A glutamate on one strand of the target, an AsnC family protein from Mycobacteriales, lay where both chains of the starting antibody Fv met. Around it the site offered a hydrophobic patch, an arginine-bearing loop and a short helix.

Target sequence: MVQEVIGVEYVFVVRARMSDRAASAFPELVAEYSRARGTTSLFGTIVDQSQLRSIMARLDTMAFEIIEVRQLPSVAPGTTGRPRI

Starting design: VH: QVQLVQSGAEVKKPGASVKVSCKASGYTFTTYNLHWVRQAPGQGLEWMGYINPSGGDTKYAQNFQDRVTMTRDTSISTAYMELSRLRSDDTAVYYCARDRHPNSSTSPFAYWGQGTTVTVSS VL: DIVMSQSPSSLSASVGDRVTITCKSSQSLYDKFRRIYYLAWYQQKPGKSPKLLIYWDDFLASGVPDRFSGSGSGTDFTLTISSLQPEDFATYYCQQTYSGSTFGQGTKLEIK

Folding the sequences together gives this model.
Amino acid sequence: MVQEVIGVEYVFVVRARMSDRAASAFPELVAEYSRARGTTSLFGTIVDQSQLRSIMARLDTMAFEIIEVRQLPSVAPGTTGRPRI
Amino acid sequence: QVQLVQSGAEVKKPGASVKVSCKASGYTFTTYNLHWVRQAPGQGLEWMGYINPSGGDTKYAQNFQDRVTMTRDTSISTAYMELSRLRSDDTAVYYCARDRHPNSSTSPFAYWGQGTTVTVSS
Amino acid sequence: DIVMSQSPSSLSASVGDRVTITCKSSQSLYDKFRRIYYLAWYQQKPGKSPKLLIYWDDFLASGVPDRFSGSGSGTDFTLTISSLQPEDFATYYCQQTYSGSTFGQGTKLEIK
Repeated sequence: MVQEVIGVEYVFVVRARMSDRAASAFPELVAEYSRARGTTSLFGTIVDQSQLRSIMARLDTMAFEIIEVRQLPSVAPGTTGRPRI
Repeated sequence: QVQLVQSGAEVKKPGASVKVSCKASGYTFTTYNLHWVRQAPGQGLEWMGYINPSGGDTKYAQNFQDRVTMTRDTSISTAYMELSRLRSDDTAVYYCARDRHPNSSTSPFAYWGQGTTVTVSS
Repeated sequence: DIVMSQSPSSLSASVGDRVTITCKSSQSLYDKFRRIYYLAWYQQKPGKSPKLLIYWDDFLASGVPDRFSGSGSGTDFTLTISSLQPEDFATYYCQQTYSGSTFGQGTKLEIK
């Protein structure tokens, strides 16, 4: 019953400040650092399980402490329509 | 490196229209919304709207809904803002600005053009 | 439309002072799923384009000094400069990006 692949938005939260070079290893994600939280949040749309595993493996290889992995709803706050990613 | 370069200063009479251009470089033009923000002399920033360059979809601030048109030409990575039926209180610096985040309707503006001065006087 | 009320309109302070600027939104800017507020702060110097300082209330933009910080709860947001420097003389704007965008009216910071 799959006619098209629709990605699902994820956030990956790590306890670190991710350098620009380290963040470049995740071209499918947007890395955002909060000094107040001491964390980097990596946002992006994940199209399949293989991509999800690839991201997790890269984070593990680079020895980042993963605090959280969350699947996000497709509807942006304050809107009544489809989210724009 | 991301750059937004705007067209030069304009002097217009009341009732005319002005079209300001914003040429983007250093990134994939179609993946980030471009916003227009104006600032009258000695005043604050006023958001006018945005365009999504991928499909040309727009959202305008209510105060400009009936006078503003935002367009783009993806072949030259250029966005345009046209304001019609100009009044003297439309005298301002007009900025284009690019979202920090791709494909987002809630992004802050990370990159700004140099501004275009539009003067409306008789 | 979301109204952004910024205060004070202007203030004077000395180098080394801790400065706070406040901004209030007419409705919540919170995304409970992403756990962020859609609130940004900009700095603008005379004759220059605005510069993004803070976004999502407490995220520091690249290249912005650590003396700048944001905080907030509900509809009330604060920009703090922990130790004012001569180069911080500017006008500061808050912005909501929850629905469209709206800027506060600005705070002019003058150094004594």

Numbering is sequential along each chain rather than by an antibody scheme, and residues not assigned to the heavy or light chain are the target's. The glutamate, Glu32, formed a salt bridge with heavy-chain Arg100 and hydrogen bonds with heavy-chain His101 and light-chain Tyr55. All structures and all gains or losses in binding were computed, and none was checked by experiment.

## Mutant 1

Heavy-chain N103G + light-chain F59I replaced a CDR-H3 asparagine that had no lasting contact and a CDR-L2 phenylalanine that lay against target Glu32, Tyr33, Ser34 and Arg37. The mutant ranked higher than the start and became the incumbent.

The glycine grazed Thr80, the isoleucine touched only Ser34, and light-chain Arg35 lost its backbone hydrogen bond to Arg37. Withdrawing from Arg37 or loosening CDR-H3 may have helped, but the changes were not separated.

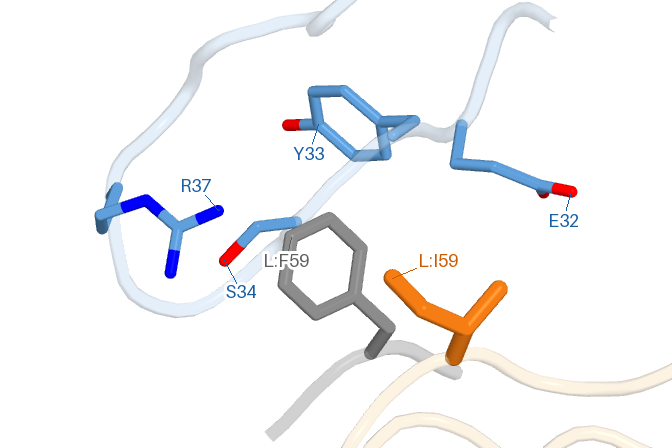
Light-chain F59I is shown with the old side chain gray, the new one orange, and target Glu32, Tyr33, Ser34 and Arg37 blue. Dashes in these pictures mark polar contacts in a single prediction; the discussion ignores those that don't recur across predictions.

## Mutant 2

Next came heavy-chain G103Q with light-chain F33P + D58G + Y98M. The glycine had grazed Thr80. In the light chain, Phe33 had touched Pro73 and made a backbone hydrogen bond to Arg70, Asp58 had hydrogen-bonded to Ser34, and Tyr98 had rested on Pro77.

The combination was far inferior by the score, and the model could not place it reliably. Proline lacks an amide hydrogen and restricts the backbone, so it may have disrupted the pairing with Arg70, though any of the changes could have contributed.

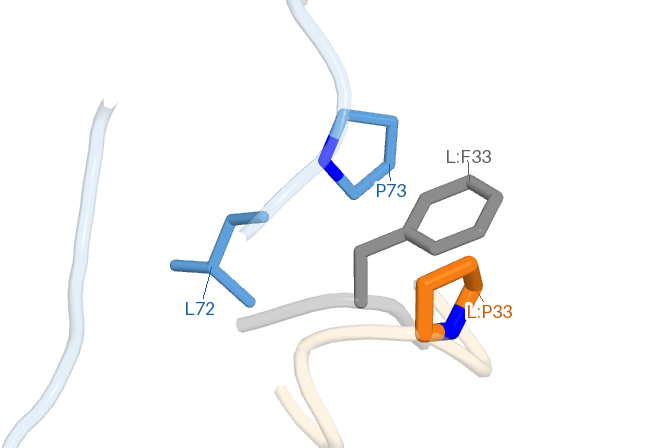
Light-chain F33P is shown beside target Leu72 and Pro73.

## Mutant 3

Heavy-chain G103N + S105L accompanied light-chain F33Y + I59Y. The glycine had brushed Thr80, while the serine had hydrogen-bonded to the backbone of Gly78 and Thr79 and touched Thr79 and Thr80. The phenylalanine had engaged Arg70 and Pro73, and the isoleucine Ser34. This mutant came out ahead in the prediction, and all four changes were carried forward.

In a shifted pose, light-chain Tyr59 covered target Glu32, Tyr33 and Ser34 without leaning on Arg37, and light-chain Tyr33 kept its predecessor's contacts. The restored asparagine skimmed Arg84, and the leucine found no steady partner. Broader coverage of the strand plausibly helped, although no single change could be credited.

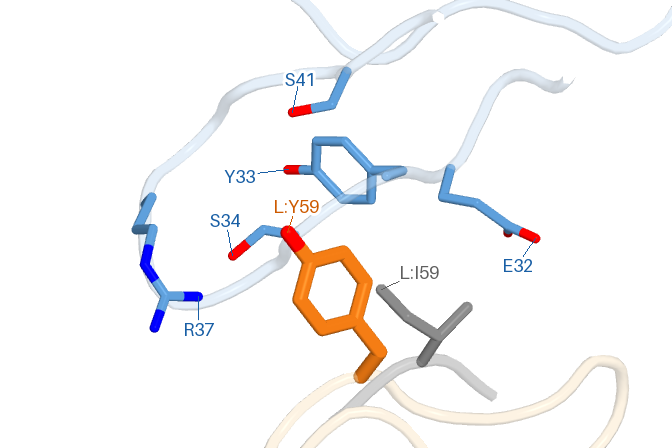
Light-chain I59Y is shown with target Glu32, Tyr33, Ser34, Arg37 and Ser41.

## Mutant 4

Light-chain Y33F + Y59F removed the hydroxyls from two tyrosines, the first at Arg70 and Pro73, the second along Glu32 to Ser34. By the model, the mutant was much less likely to bind than the incumbent.

The pose moved, and light-chain Phe33 lost the backbone bond to Arg70. Light-chain Phe59 reached Arg37, new backbone bonds formed to that loop, and light-chain Ile36 left Phe43. The binder seemed to have traded hydrophobic packing for less useful loop contacts.

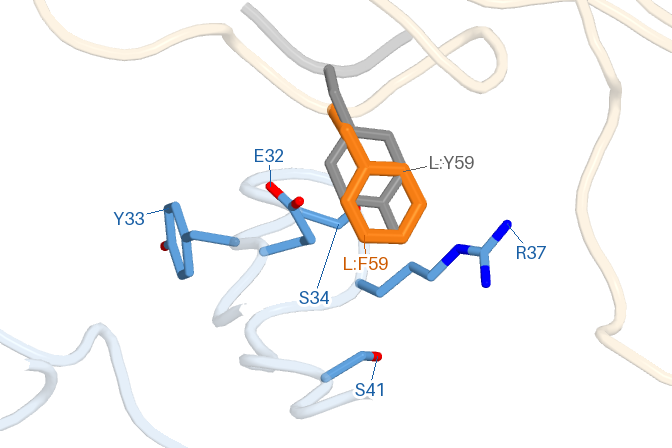
Light-chain Y59F is shown against target Glu32, Tyr33, Ser34 and Arg37.

## Mutant 5

Light-chain Y59F alone altered the ring lying along Glu32 to Ser34. It ranked far lower than the incumbent.

Again the pose shifted, the phenylalanine met Arg37, light-chain Arg35 made a backbone bond to Arg37, and light-chain Ile36 came off Phe43. Losing this hydroxyl was therefore enough for a large predicted penalty. The tyrosine had shown no hydrogen bond to the target, so its polar tip may instead have influenced how the ring sat beside the charged loop.

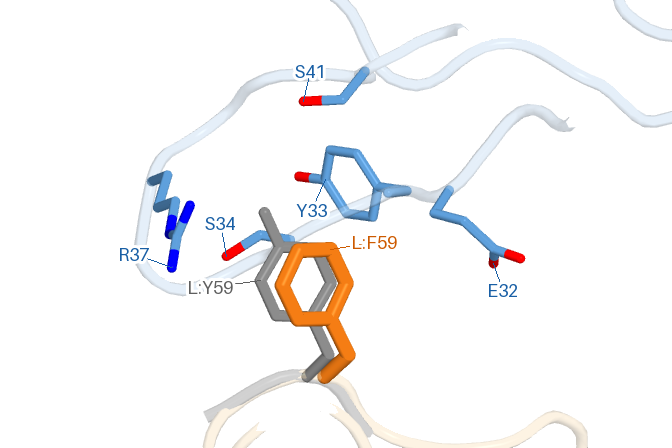
The single change light-chain Y59F is shown near target Glu32, Tyr33, Ser34 and Arg37.

## Mutant 6

Heavy-chain R100K + light-chain Y59F changed the salt-bridge partner of Glu32 and the tyrosine covering Glu32 to Ser34. The pair was computed to be strongly unfavorable.

Lysine preserved the salt bridge, while the light chain again gained Arg37 contacts and lost packing on Phe43. The phenylalanine could account for the result, leaving the effect of lysine uncertain.

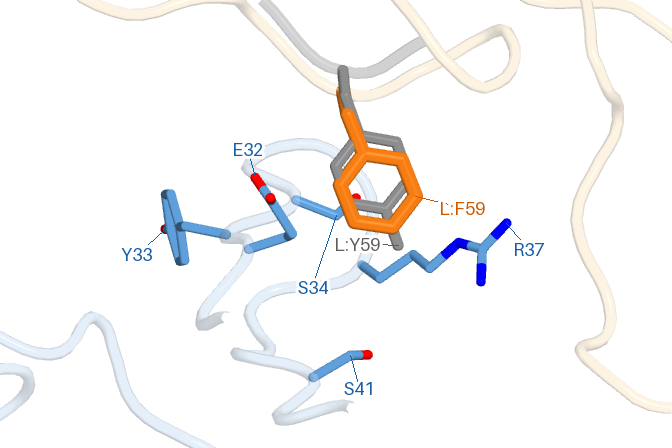
Light-chain Y59F is drawn with target Glu32, Tyr33, Ser34, Arg37 and Ser41.

## Mutant 7

Heavy-chain S104W put a large aromatic side chain in place of a CDR-H3 serine with no persistent target contact. The mutant was superior by the score and became the incumbent.

The tryptophan settled against Phe43 as the pose adjusted. This isolated change probably worked by burying more of a hydrophobic patch that the light chain already partly covered, without sacrificing a contact of the old side chain.

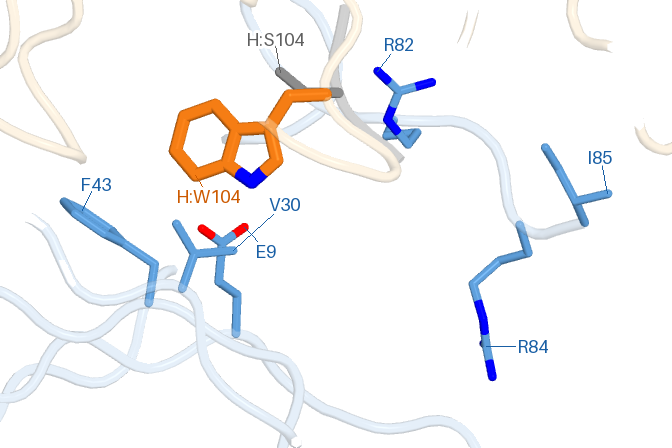
Heavy-chain S104W is shown among target Glu9, Val30, Phe43 and Arg82.

## Mutant 8

Heavy-chain N103D + T106S was combined with light-chain D31N + R34F. The asparagine had rested on Arg82, and both the threonine and the aspartate on Thr80, the aspartate with a hydrogen bond. Light-chain Arg34 had paired with Glu9, lain across Phe43 and Leu72, and hydrogen-bonded to Thr80. The mutant came out far behind in the prediction.

In the altered pose, the phenylalanine retained hydrophobic packing but neither polar bond. Light-chain Asn31 turned to the Pro77 backbone, heavy-chain Ser106 met Thr79, and heavy-chain Asp103 made only glancing contacts. Losing the bonds to Glu9 and Thr80 was a likely cost, though the blame could not be divided.

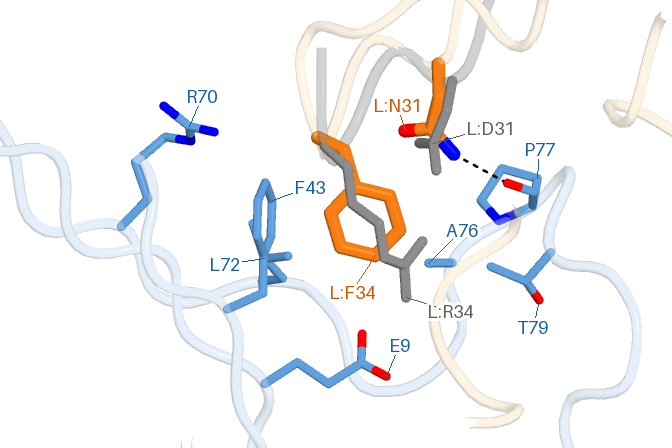
Light-chain R34F + D31N is shown with target Glu9, Phe43, Leu72, Ala76 and Pro77.

## Mutant 9

Light-chain Y59A cut the ring spanning Glu32 to Ser34 down to a methyl group. The mutant ranked lower.

Alanine scarcely reached the strand, light-chain Trp56 left Phe43, and light-chain Asp58 lost its salt bridge with Arg37. The tyrosine apparently both covered the strand and kept its neighbors in position.

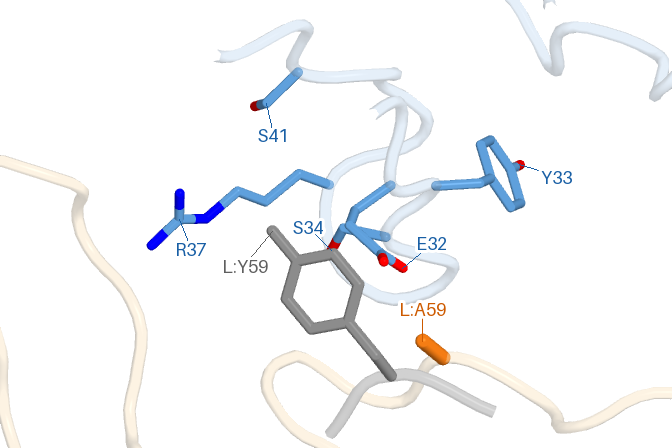
Light-chain Y59A is shown facing target Glu32, Tyr33, Ser34 and Arg37.

## Mutant 10

Heavy-chain P102E + N103E + T106V replaced residues touching Val30, Arg82 and Thr80, respectively, and light-chain R34N replaced the arginine engaging Glu9, Phe43, Leu72 and Thr80. The model judged the mutant far less likely to bind.

No trustworthy pose emerged to explain why. On chemical grounds, a charge beside Val30 and an asparagine unable to form the Glu9 salt bridge were both suspects.

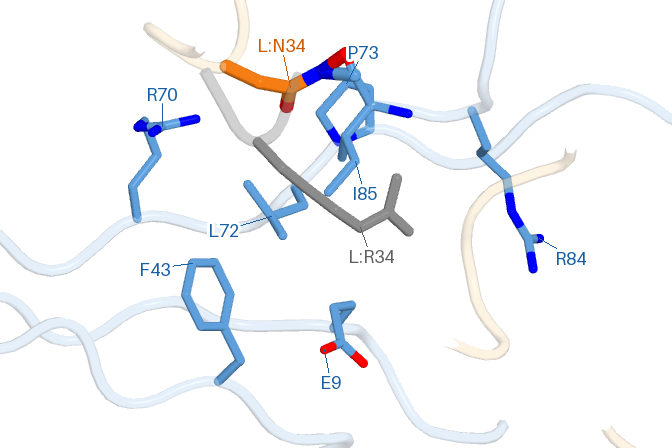
Light-chain R34N is shown with target Glu9, Phe43, Arg70 and Leu72.

## Mutant 11

Light-chain Y55H changed a framework tyrosine that lay against Glu32 and hydrogen-bonded to it. The change was computed to be highly unfavorable.

Histidine kept both interactions. Light-chain Asp58 and Tyr59 gained hydrogen bonds to Ser34 and Arg37, respectively, while heavy-chain Asn103 left Arg82. These contacts did not explain so large a drop.

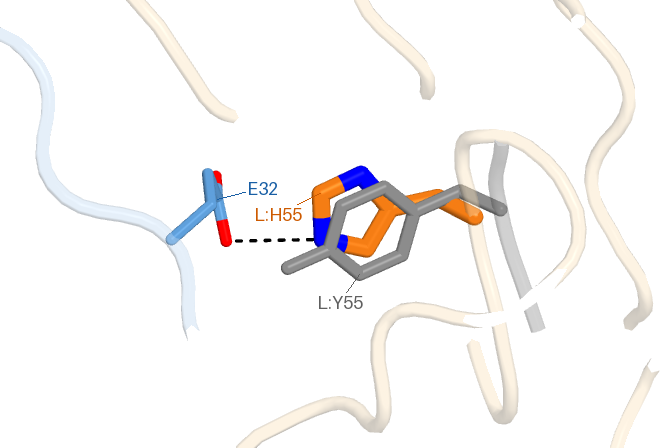
Light-chain Y55H is shown next to target Glu32.

## Mutant 12

Heavy-chain R100K + light-chain Y33D replaced the arginine paired with Glu32 and the tyrosine that covered Pro73 and Ala76 while making a backbone bond to Arg70. The result was inferior by the score.

The salt bridge and backbone bond survived, but aspartate did not reach Ala76. A small charged side chain may have suited this nonpolar surface poorly, or lysine may have been an imperfect substitute for arginine.

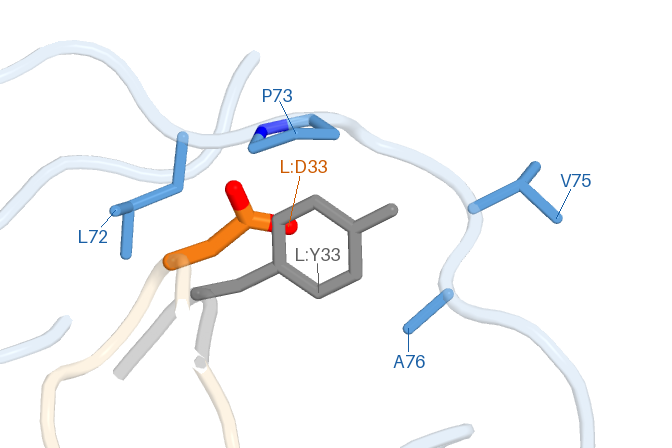
Light-chain Y33D is shown beside target Leu72, Pro73, Val75 and Ala76.

## Mutant 13

Light-chain Y33F + Y59F was repeated, now with heavy-chain Trp104 present. The first tyrosine had engaged Arg70, Pro73 and Ala76, and the second Glu32 to Ser34. The prediction put this mutant far behind the incumbent.

As the pose shifted, light-chain Phe33 kept the Arg70 bond but lost Ala76, and light-chain Phe59 once more leaned on Arg37. The tryptophan evidently did not make up for the missing hydroxyls.

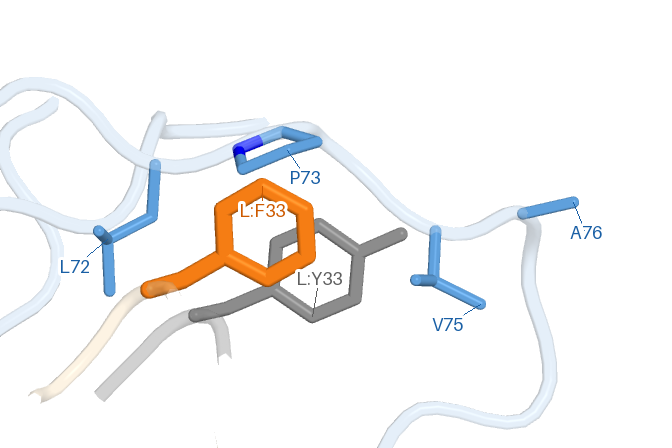
Light-chain Y33F is shown with target Leu72, Pro73, Val75 and Ala76.

## Mutant 14

Light-chain Y38Q + Y55N put amides in place of tyrosines that contacted Thr80 and Glu32, respectively. By the model, the mutant was less likely to bind.

The glutamine had no stable contact, and the asparagine kept the Glu32 hydrogen bond without the packing. In a shifted pose, heavy-chain Arg100 gained contacts with Val30 and Ala31, but the Arg37 salt bridge broke. Lost ring packing may have contributed, though neither change was tested alone.

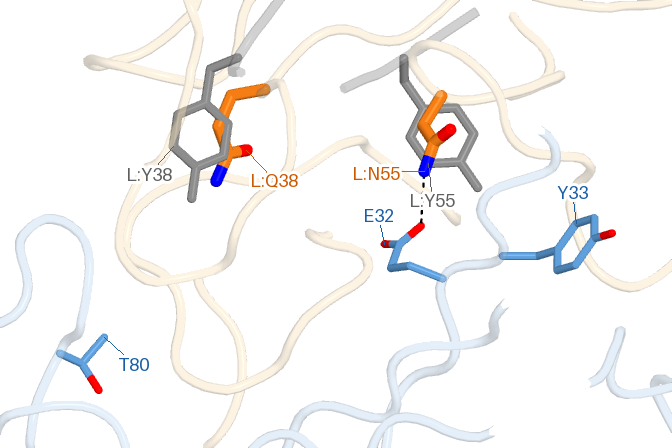
Light-chain Y55N + Y38Q is shown with target Glu32, Tyr33 and Thr80.

## Mutant 15

Light-chain D58Y exchanged the aspartate salt-bridged to Arg37 for an aromatic residue. It ranked lower than the incumbent.

The tyrosine lay against Arg37, and light-chain Arg34 lost contact with Phe43. Packing on this arginine was apparently worth less than pairing with its charge.

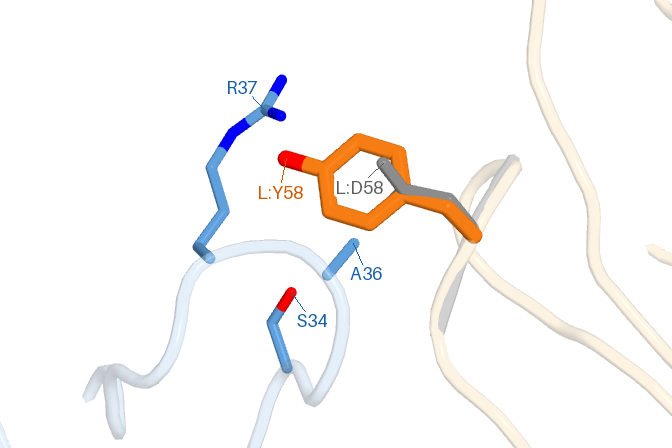
Light-chain D58Y is shown near target Ser34, Ala36 and Arg37.

## Mutant 16

Light-chain D31P + D58P replaced one aspartate hydrogen-bonded to Thr80 and another paired with Arg37. The mutant was far inferior by the score.

Its pose could not be predicted with confidence. Proline side chains can make neither polar interaction, and they may also have distorted CDR-L1 and CDR-L2.

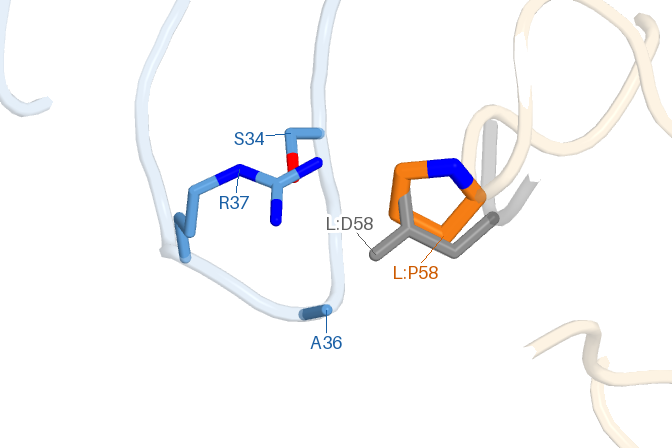
Light-chain D58P is laid onto the incumbent's pose beside target Ser34, Ala36 and Arg37.

## The resulting design

Mutant 7 was the best overall, differing from the start by heavy-chain S104W + S105L and light-chain F33Y + F59Y. It ranked far higher than the start, with an interface predicted at moderate confidence.

Final design: VH: QVQLVQSGAEVKKPGASVKVSCKASGYTFTTYNLHWVRQAPGQGLEWMGYINPSGGDTKYAQNFQDRVTMTRDTSISTAYMELSRLRSDDTAVYYCARDRHPNWLTSPFAYWGQGTTVTVSS VL: DIVMSQSPSSLSASVGDRVTITCKSSQSLYDKYRRIYYLAWYQQKPGKSPKLLIYWDDYLASGVPDRFSGSGSGTDFTLTISSLQPEDFATYYCQQTYSGSTFGQGTKLEIK

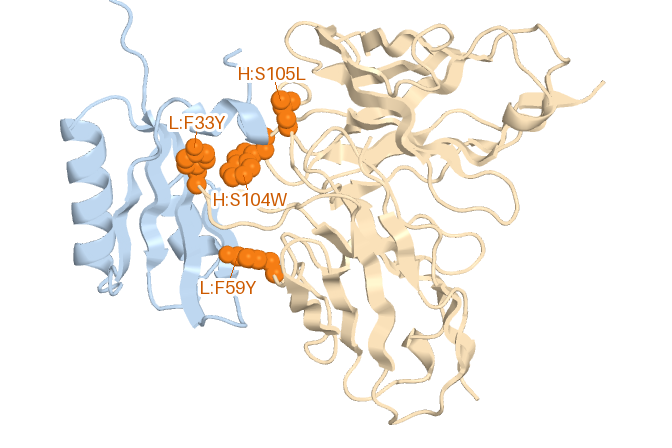
The final complex is shown with the target pale blue, the binder pale orange and side chains that differ from the start as orange spheres.

The predictions favored a binder that surrounded Glu32 with a positive charge, hydrogen-bond donors and aromatic rings, supplied by heavy-chain Arg100 and His101 and light-chain Tyr55, Trp56 and Tyr59. Single changes gave the clearest guidance, supporting tyrosine at light-chain 55 and 59, tryptophan at heavy-chain 104 against Phe43, and an acid at light-chain 58 opposite Arg37. Combined changes suggested, less firmly, keeping light-chain Arg34 for Glu9, light-chain Tyr33 over Pro73 and Ala76, and light-chain Asp31 and Tyr38 at Thr80.

In the light chain, the predictions weighed most clearly against phenylalanine at 59 and histidine at 55, although both looked conservative and preserved the local contacts. They also disfavored mutants that put proline into the contacting light-chain loops or gave up a salt bridge for aromatic packing.